# A minibinder against an Actinomycetota nuclease

The starting design was a 71-residue minibinder with three helices and a single strand, modelled against a nuclease from Actinomycetota. Its strand lay along an exposed strand of the target, and its first helix rested on a neighbouring surface rich in arginine. None of these binders was made or assayed, so every structure and outcome is a prediction.

The target, possibly one domain of the full protein: MSDGDTLRLRDGRRVRLLQIDAPELHGDCFGKAALTALRRLTPAGTRVTLVADRRLDRSDSYGRLLRYVFVGGRNVNVELVRRGAASPYFFRGRRGRHAIDLLRAAREARGARRGYWGACPRADLDPAAGSITGRA

The starting design: PPPLEDAELDARDDRAERELRAALRELERSGLDTDEAQREVVRGIKRLGSRAVETVYTEESERDAAARARQ

Modelled complex:
């Protein structure tokens, strides 16, 4: 099962997009739409470039790779936030190399009411909590 | 030479990522999926560290996987 902040690779590994959190696929407002947004940016069979952050863990306890994901020159982690499909998530307060980009993208998305900022009345920005969109 | 400071390491990483992104944009603009393109990505990997960067494919749909198996 995939959600809006985890993608699957052809070789069977999973990637959790670093320092963002998407609403849960089931139960959270915008959860299915967030998965759709990830799929549009990273369609099946897309060549992606995975970049670790030396300040952060390389894998989580579930064995997922923790990466920034690039398609071409586009940082998908940042782009999902800019579209209002994910929020910055700074686990244990740790900030990686793209923390400022993520916060800027979130403020832009919220100000423009993109994605769940327009669709979810209870949406809120709290990088300590990740995505906050309320129940579907 | 003395150890690099955190700010210098951050600047080095930022420059290496900018170079990697430029190479990736060039691949996208050119439409090339060639050994030359892969060499440019590897060059970016060396600047970011040995295993910090890799290029892979997202999972294929069942239809695309079936089509490839018939070849």
């Amino acid at each position: 099962m995939s959600d809006g902040d985890t993608l699957r690779l052809r070789d069977g590994r999973r990637v959790r997009l670093l320092q963002i959190d998407a609403p849960e696929l089931h139960g959270d407002c915008f959860g299915k739409a967030a998965l759709t947004a990830l799929r549009r940016l990273t369609p099946a069979g897309t060549r992606v470039t995975l970049v670790a952050d030396r300040r952060l863990d390389r894998s989580d306890s579930y064995g997922r790779l923790l990466r920034y994901v690039f398609v071409g020159g586009r940082n998908v982690n940042v782009e999902l936030v800019r579209r209002g499909a994910a929020s910055p998530y700074f686990f244990r307060g740790r900030r990686g190399r793209h923390a400022i980009d993520l916060l800027r993208a979130a403020r832009e998305a919220r100000g423009a009411r993109r994605g769940y900022w327009g669709a979810c009345p209870r949406a809120d920005l709290d990088p300590a909590a990740g995505s906050i969109t309320g129940r579907a | 030479p003395p150890p690099l400071e955190d700010a210098e390491l951050d600047a080095r990483d930022d420059r290496a990522e900018r170079e990697l992104r430029a190479a990736l944009r060039e691949l996208e603009r050119s439409g090339l999926d060639t050994d030359e393109a892969q060499r440019e990505v590897v060059r970016g990997i060396k600047r970011l560290g040995s295993r910090a960067v890799e290029t892979v494919y997202t999972e294929e749909s069942e239809r695309d996987a079936a089509a490839r198996a018939r070849q």

The binder's strand, E54 to E59, made backbone hydrogen bonds with the target between G45 and L50, and also with target R8 and R10. On the first helix, the binder's D10, D13, D14 and E17 formed salt bridges among target R54, R55 and R97, while its R21 and L24 lay against target F70 and G72. Each variant was compared with the parent sequence, meaning the best design up to that point.

## The strand and the loop leading into it

V53Y ranked lower than the parent sequence. The binder's V53 sat in the loop just before the strand, against target V51. The tyrosine variant could not be placed reliably on the target, so it is only a guess that the ring was too bulky there.

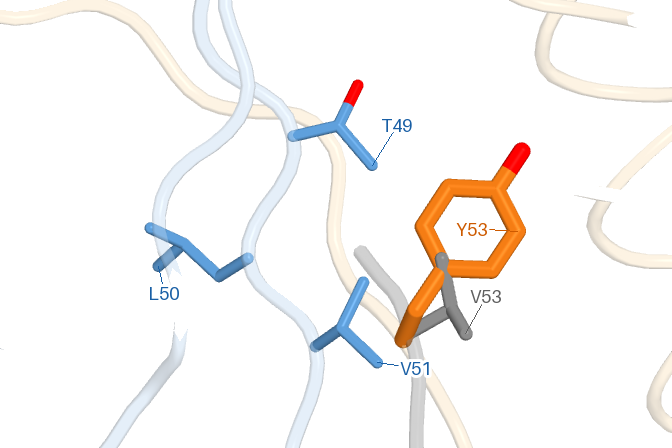
V53Y near target T49, L50 and V51, with the old side chain in gray, the new one in orange and target residues in blue. In every panel, a dashed line is a polar contact in that particular model; the text goes by what most predictions agree on, which may be fewer bonds.

With E54D, the ranking stayed about level, and the edit was not kept. At the start of the binder's strand, E54 had formed a salt bridge with target R13 and a backbone hydrogen bond with target L50. Aspartate offers the same charge on a shorter side chain, but the modelled placement was too uncertain to show which contacts survived.

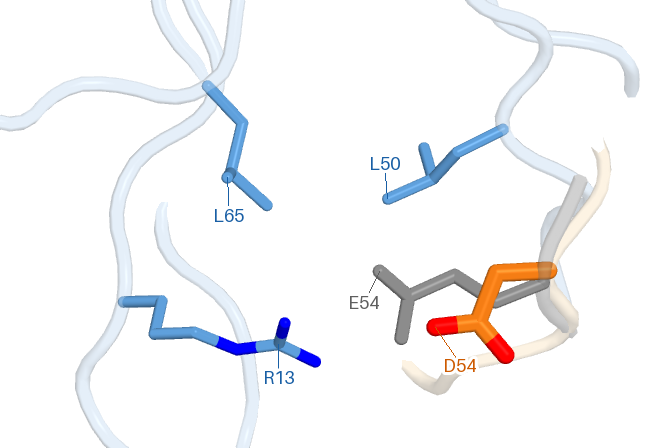
E54D with target R13, L50 and L65.

Together, V53D and Y57P lowered the ranking. The first put a charge where valine had met target V51. The second removed a tyrosine that lay against target R10 and R47 and bonded to the backbone of that R10. No dependable complex emerged, and the pair alone could not show which edit was responsible.

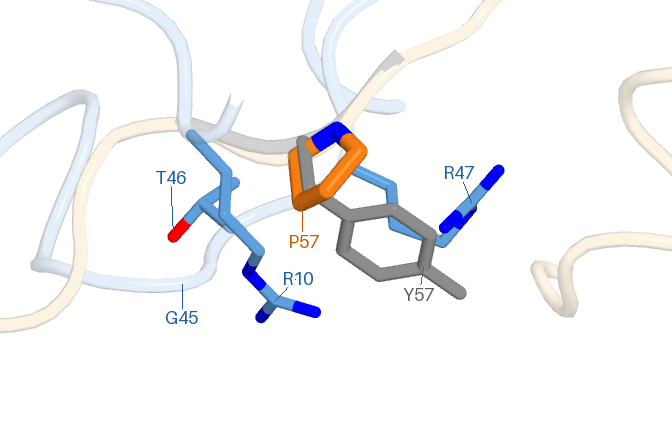
Y57P with target R10, G45, T46 and R47.

T55P also ranked lower. The binder's T55 had leaned on target R47 and hydrogen-bonded to target T49. The variant's position was uncertain, but proline has no backbone NH and restricts the chain's shape, so it probably disturbed the strand pairing.

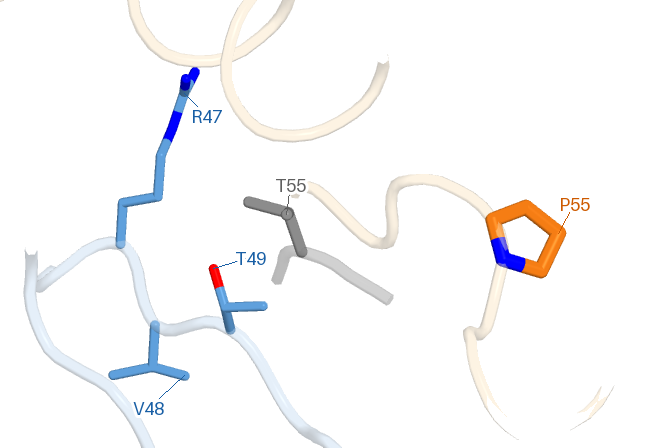
T55P laid onto the earlier design's pose, beside target R47, V48 and T49.

Y57P on its own ranked below the parent sequence, so this proline was harmful even without V53D. Again there was no trustworthy placement. Losing the ring that met target R10 and R47, distorting the strand, or both could account for the drop.

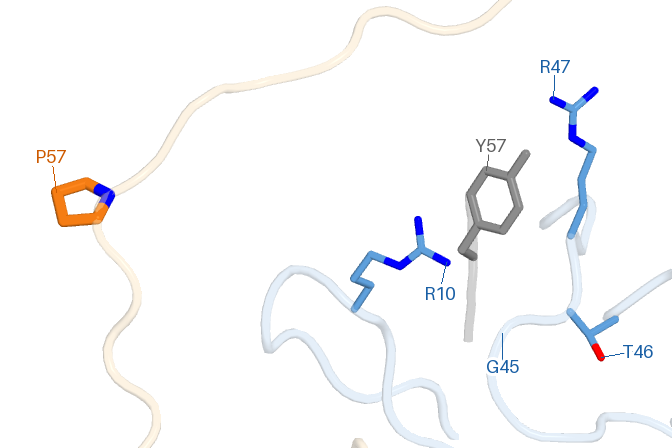
Y57P laid onto the earlier design's pose, beside target R10, G45, T46 and R47.

## Around the target's T42 to V51

D33H left the ranking essentially unchanged. In the loop after the binder's first helix, D33 had formed a salt bridge with target R47, which histidine only grazed. A close approach between binder R68 and target R10, both positive, also disappeared. Perhaps the changes offset each other, or perhaps neither mattered much. The starting design remained the parent sequence.

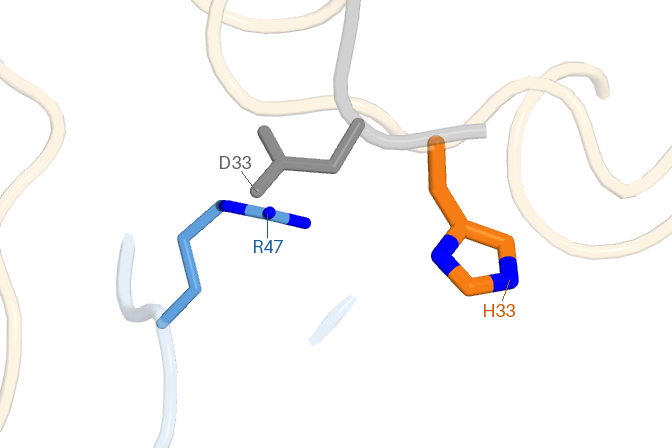
D33H beside target R47.

E59L ranked far higher and became the parent sequence. At the end of the binder's strand, glutamate had rested against target R8, with backbone hydrogen bonds to target R8 and G45. Leucine instead settled among target L7, T42, T46 and V48, and its backbone bonded to target G45 and T46. That pocket is largely nonpolar, and burying a leucine there, where a charge would be costly, probably explains the gain.

The effects spread along the interface. The binder's E54 exchanged target R13 for R58 and R67, and binder R21 reached target G73. Meanwhile, binder V53 and T55 eased away from target V51 and R47, respectively.

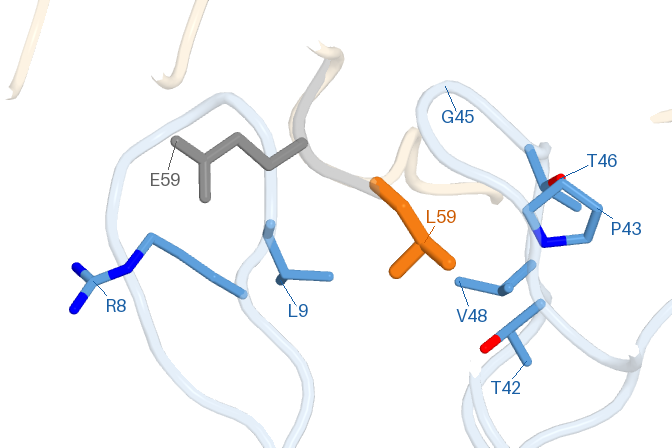
E59L with target R8, T42, G45, T46 and V48.

V53M ranked lower than this new parent sequence. The binder's valine now only brushed target T49, L50 and V51, whereas methionine made firmer contact with that V51. The contacts do not explain the drop.

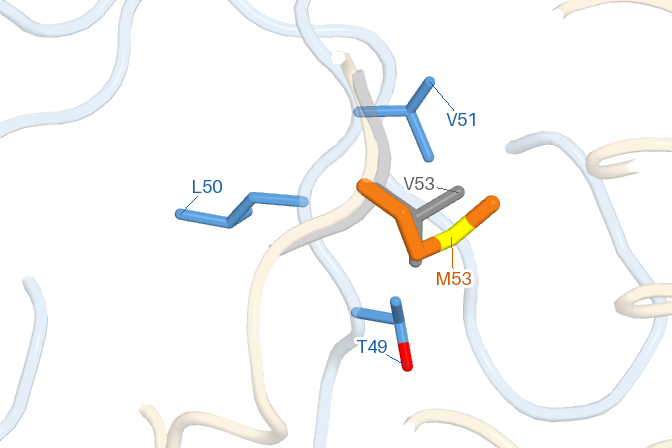
V53M beside target T49, L50 and V51.

## The helices and the target's loops

The pair R21V and D64E ranked higher, and both edits were carried forward. On the binder's first helix, valine kept arginine's contacts with target F70 and G73 but gave up a hydrogen bond to the glycine's backbone. On the third helix, glutamate kept aspartate's salt bridge with target R10 and also lay against that residue. A compact nonpolar group may suit the phenylalanine surface, and a longer acid may reach the arginine more easily, but neither edit was tried alone.

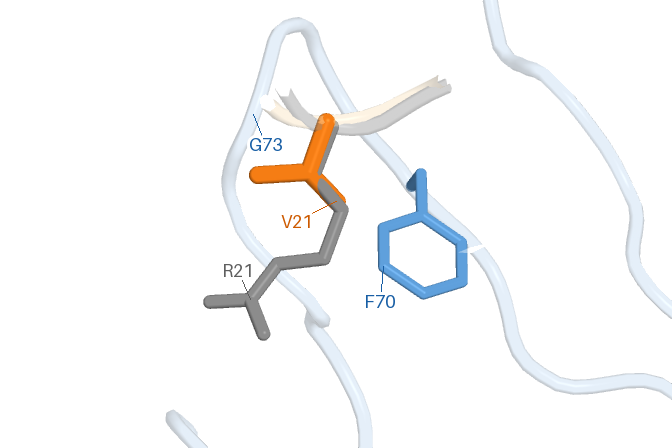
R21V with target F70 and G73.

Combining D6R with A52E moved the design down the ranking. On the binder's first helix, D6 had formed a salt bridge with target R54, and its replacement put a positive charge near target R55. In the loop before the strand, binder E52 kept the backbone bond to target A52 and added salt bridges with target R54 and R58. Target R54 also traded binder D10 for D13. Charge repulsion may have outweighed the new pairings, though the two edits were not separated.

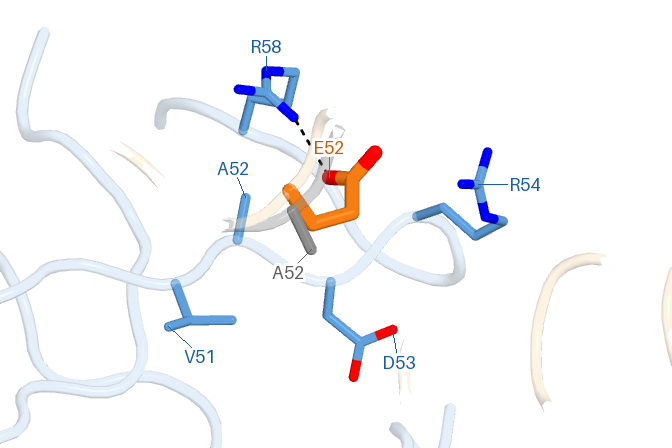
A52E with target V51, A52, D53, R54 and R58.

## Along the paired strands

T55G ranked higher and joined the parent sequence. By this stage, the binder's threonine made only glancing contact with target V48, T49 and L50. Glycine formed a backbone hydrogen bond with target L50. Although glycine usually destabilizes a strand, its flexibility may have let this backbone turn toward its partner, at the price of a side chain that was doing little.

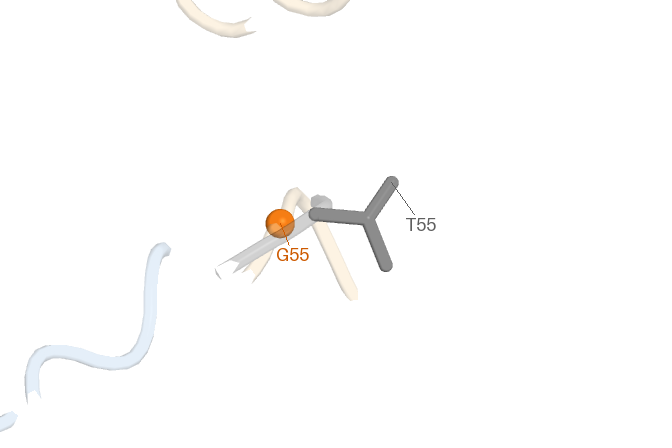
T55G, with no target residue close enough to be drawn.

Tried in this background, Y57P ranked far lower. The binder's Y57 now lay against target L9 and L50 and bonded to the backbone of target V48. Binder V56 had held that role at the start, which suggests that this part of the strand had slid by one residue.

With proline, the binder shifted on the target. P57 met target T42 and V48 and bonded to the backbone of target G45. Some contacts appeared elsewhere, but binder L20 lost target T49 and binder D33 lost target R47. Proline probably cost both the nonpolar contact and the regular pairing that held the strand in place.

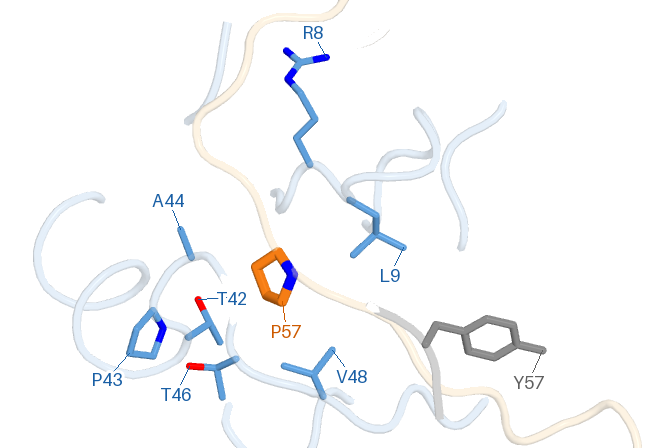
Y57P with the old binder laid onto the new pose, near target L9, T42, T46 and V48.

V53L with L59V ranked lower. At binder position 53, leucine skimmed the target much as valine had. At position 59, valine preserved the backbone bonds and the contact with target T46 but no longer reached target L7, T42 or V48. Binder E60 also lost its backbone bond to target G45. An underfilled pocket is a plausible cause, although V53L may have contributed.

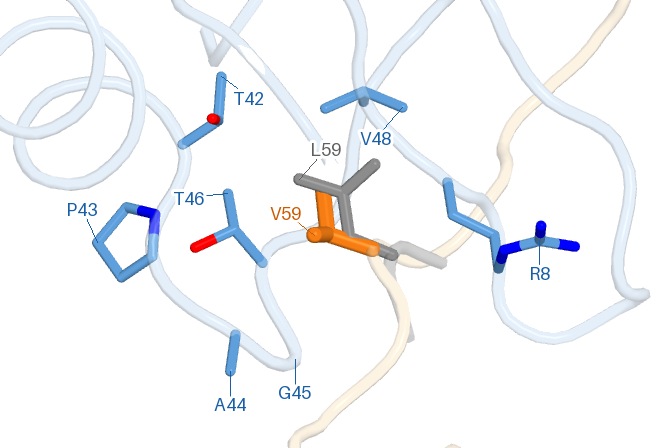
L59V with target T42, G45, T46 and V48.

A variant carrying E54G and L59F fell far below the parent sequence. Glycine kept the backbone bond to target L50 but lost the salt bridges with target R58 and R67. Phenylalanine reached target L7, L9, T42, V48 and V69, yet the backbone bonds at binder position 59 vanished, as did those from binder G55 to target L50 and binder E60 to target G45. The ring may have pried the strands apart, or consecutive glycines may have left the binder too loose.

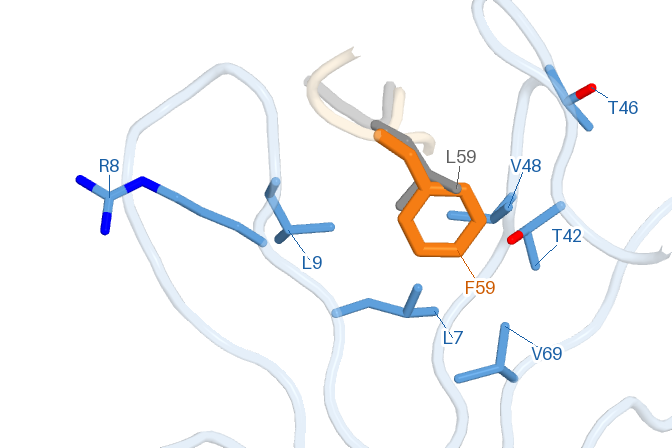
L59F among target L7, L9, T42, V48 and V69.

## The first helix at the target's R97 and H98

E17Q ranked lower. The binder's E17 had touched target F70, hydrogen-bonded to target H98 and formed a salt bridge with target R97. Glutamine kept the phenylalanine contact and the hydrogen bond but lost the salt bridge and its close fit against the histidine. Since the two side chains are similar in size, the charge probably mattered, even though binder D13 picked up a salt bridge with target R97.

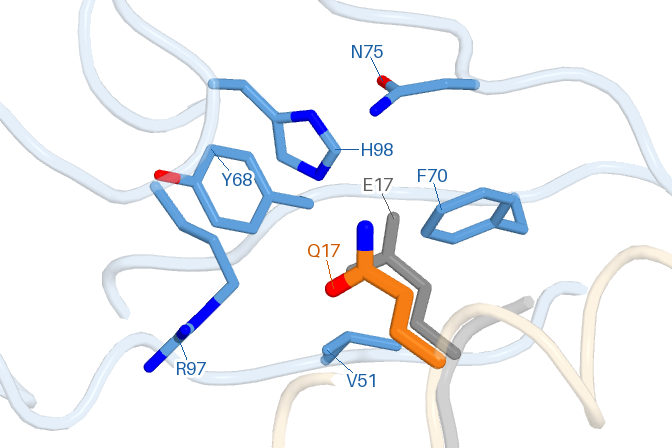
E17Q with target F70, R97 and H98.

## The two ends of the strand

Pairing V53L with E60G gave a lower ranking. Binder position 53 again made only faint contact. Just past the strand, binder E60 had rested on target R8 and bonded to the backbones of target R8 and G45, and glycine retained only the bond to the arginine. Binder L59 also lost touch with target T46. Extra flexibility may have frayed this end of the strand, but the share due to V53L is unknown.

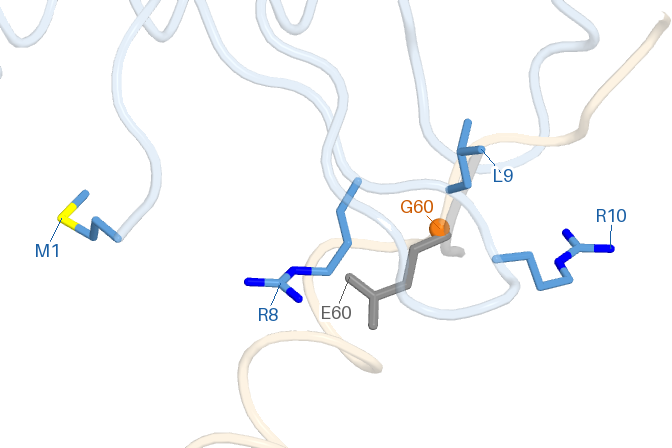
E60G with target M1, R8, L9 and R10.

L59F and E60D together ranked far lower. This time phenylalanine kept the backbone bonds, but it lay against target L7, T42, P43 and A44, without leucine's contact with target V48. Aspartate gained a salt bridge with target R8 while losing the backbone bond to target G45, and binder G55 lost its bond to target L50. Both variants containing F59 thus lost strand pairing, which suggests a poor fit for the ring, though each carried another edit.

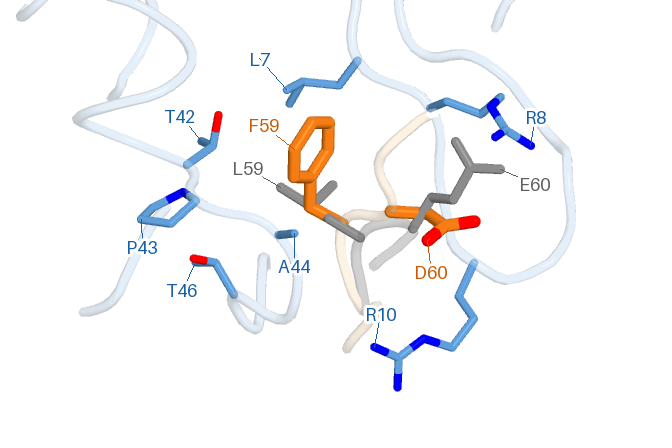
L59F and E60D with target L7, R8, R10, T42, P43 and A44.

E5S with E54D ranked higher, giving a new parent sequence. Binder position 5, near the N-terminus, had no lasting target contact before or after. At position 54, aspartate kept the backbone bond to target L50 and the salt bridge with target R67, gave up target R58, and nestled against that L50. The shorter acid may have suited the rearranged strand, since E54D had made little difference in the starting design. An indirect effect of E5S remains possible.

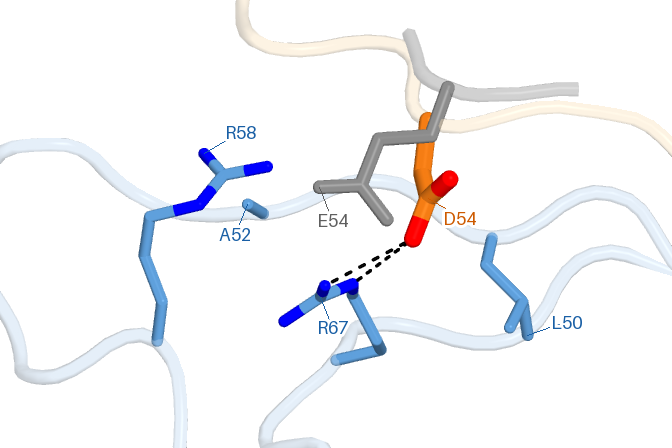
E54D with target L50, A52, R58 and R67.

G55D ranked about the same as the parent sequence and was not retained. Aspartate made the same backbone hydrogen bond with target L50, so that bond did not require glycine. Both residues tolerate backbone shapes that are awkward for threonine or proline, which may be what this position needed.

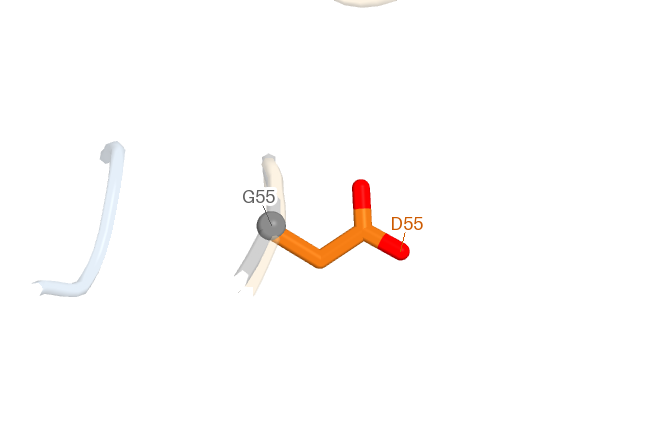
G55D, with no target residue near enough to appear.

## The interface as a whole

The best design came from the E5S and E54D variant and also carried R21V, T55G, E59L and D64E. It ranked far higher than the start, and its interface was predicted with confidence.

Its sequence: PPPLSDAELDARDDRAERELVAALRELERSGLDTDEAQREVVRGIKRLGSRAVDGVYTLESEREAAARARQ

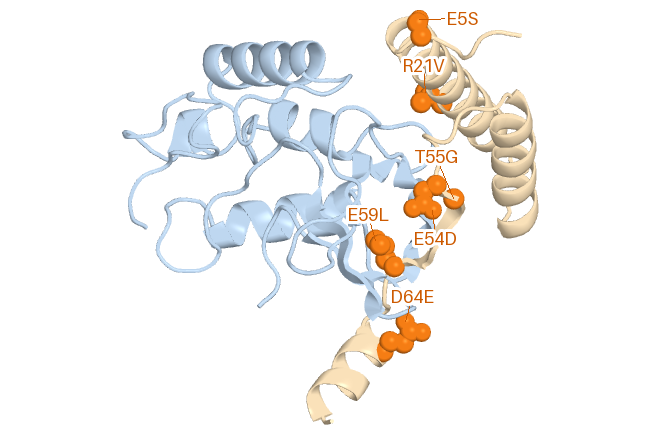
The whole final complex, with the target in pale blue, the binder in pale orange and side chains that differ from the start as orange spheres.

The predictions favored a binder strand paired with the target's backbone from G45 to L50 and anchored by two side chains. Binder L59 filled the pocket of target L7, T42, T46 and V48, while binder Y57 covered target L9 and L50. Around them, the favored binder had an acid at 54 facing target R67, glycine or aspartate at 55, and glutamate at 60 beside target R8.

Away from the strand, the predictions favored acids facing the target's arginines: binder D6 and D10 toward target R54 and R55, binder D14 and E17 toward target R97, and binder E64 toward target R10. A small nonpolar residue at binder position 21 was enough to cover target F70.

They disfavored proline in the strand, loss of the charge at binder position 17, and tyrosine or methionine in place of binder V53. On the less certain evidence of paired edits, they also argued against a positive charge at binder position 6, a shorter residue at 60, and either valine or phenylalanine in place of the leucine at 59.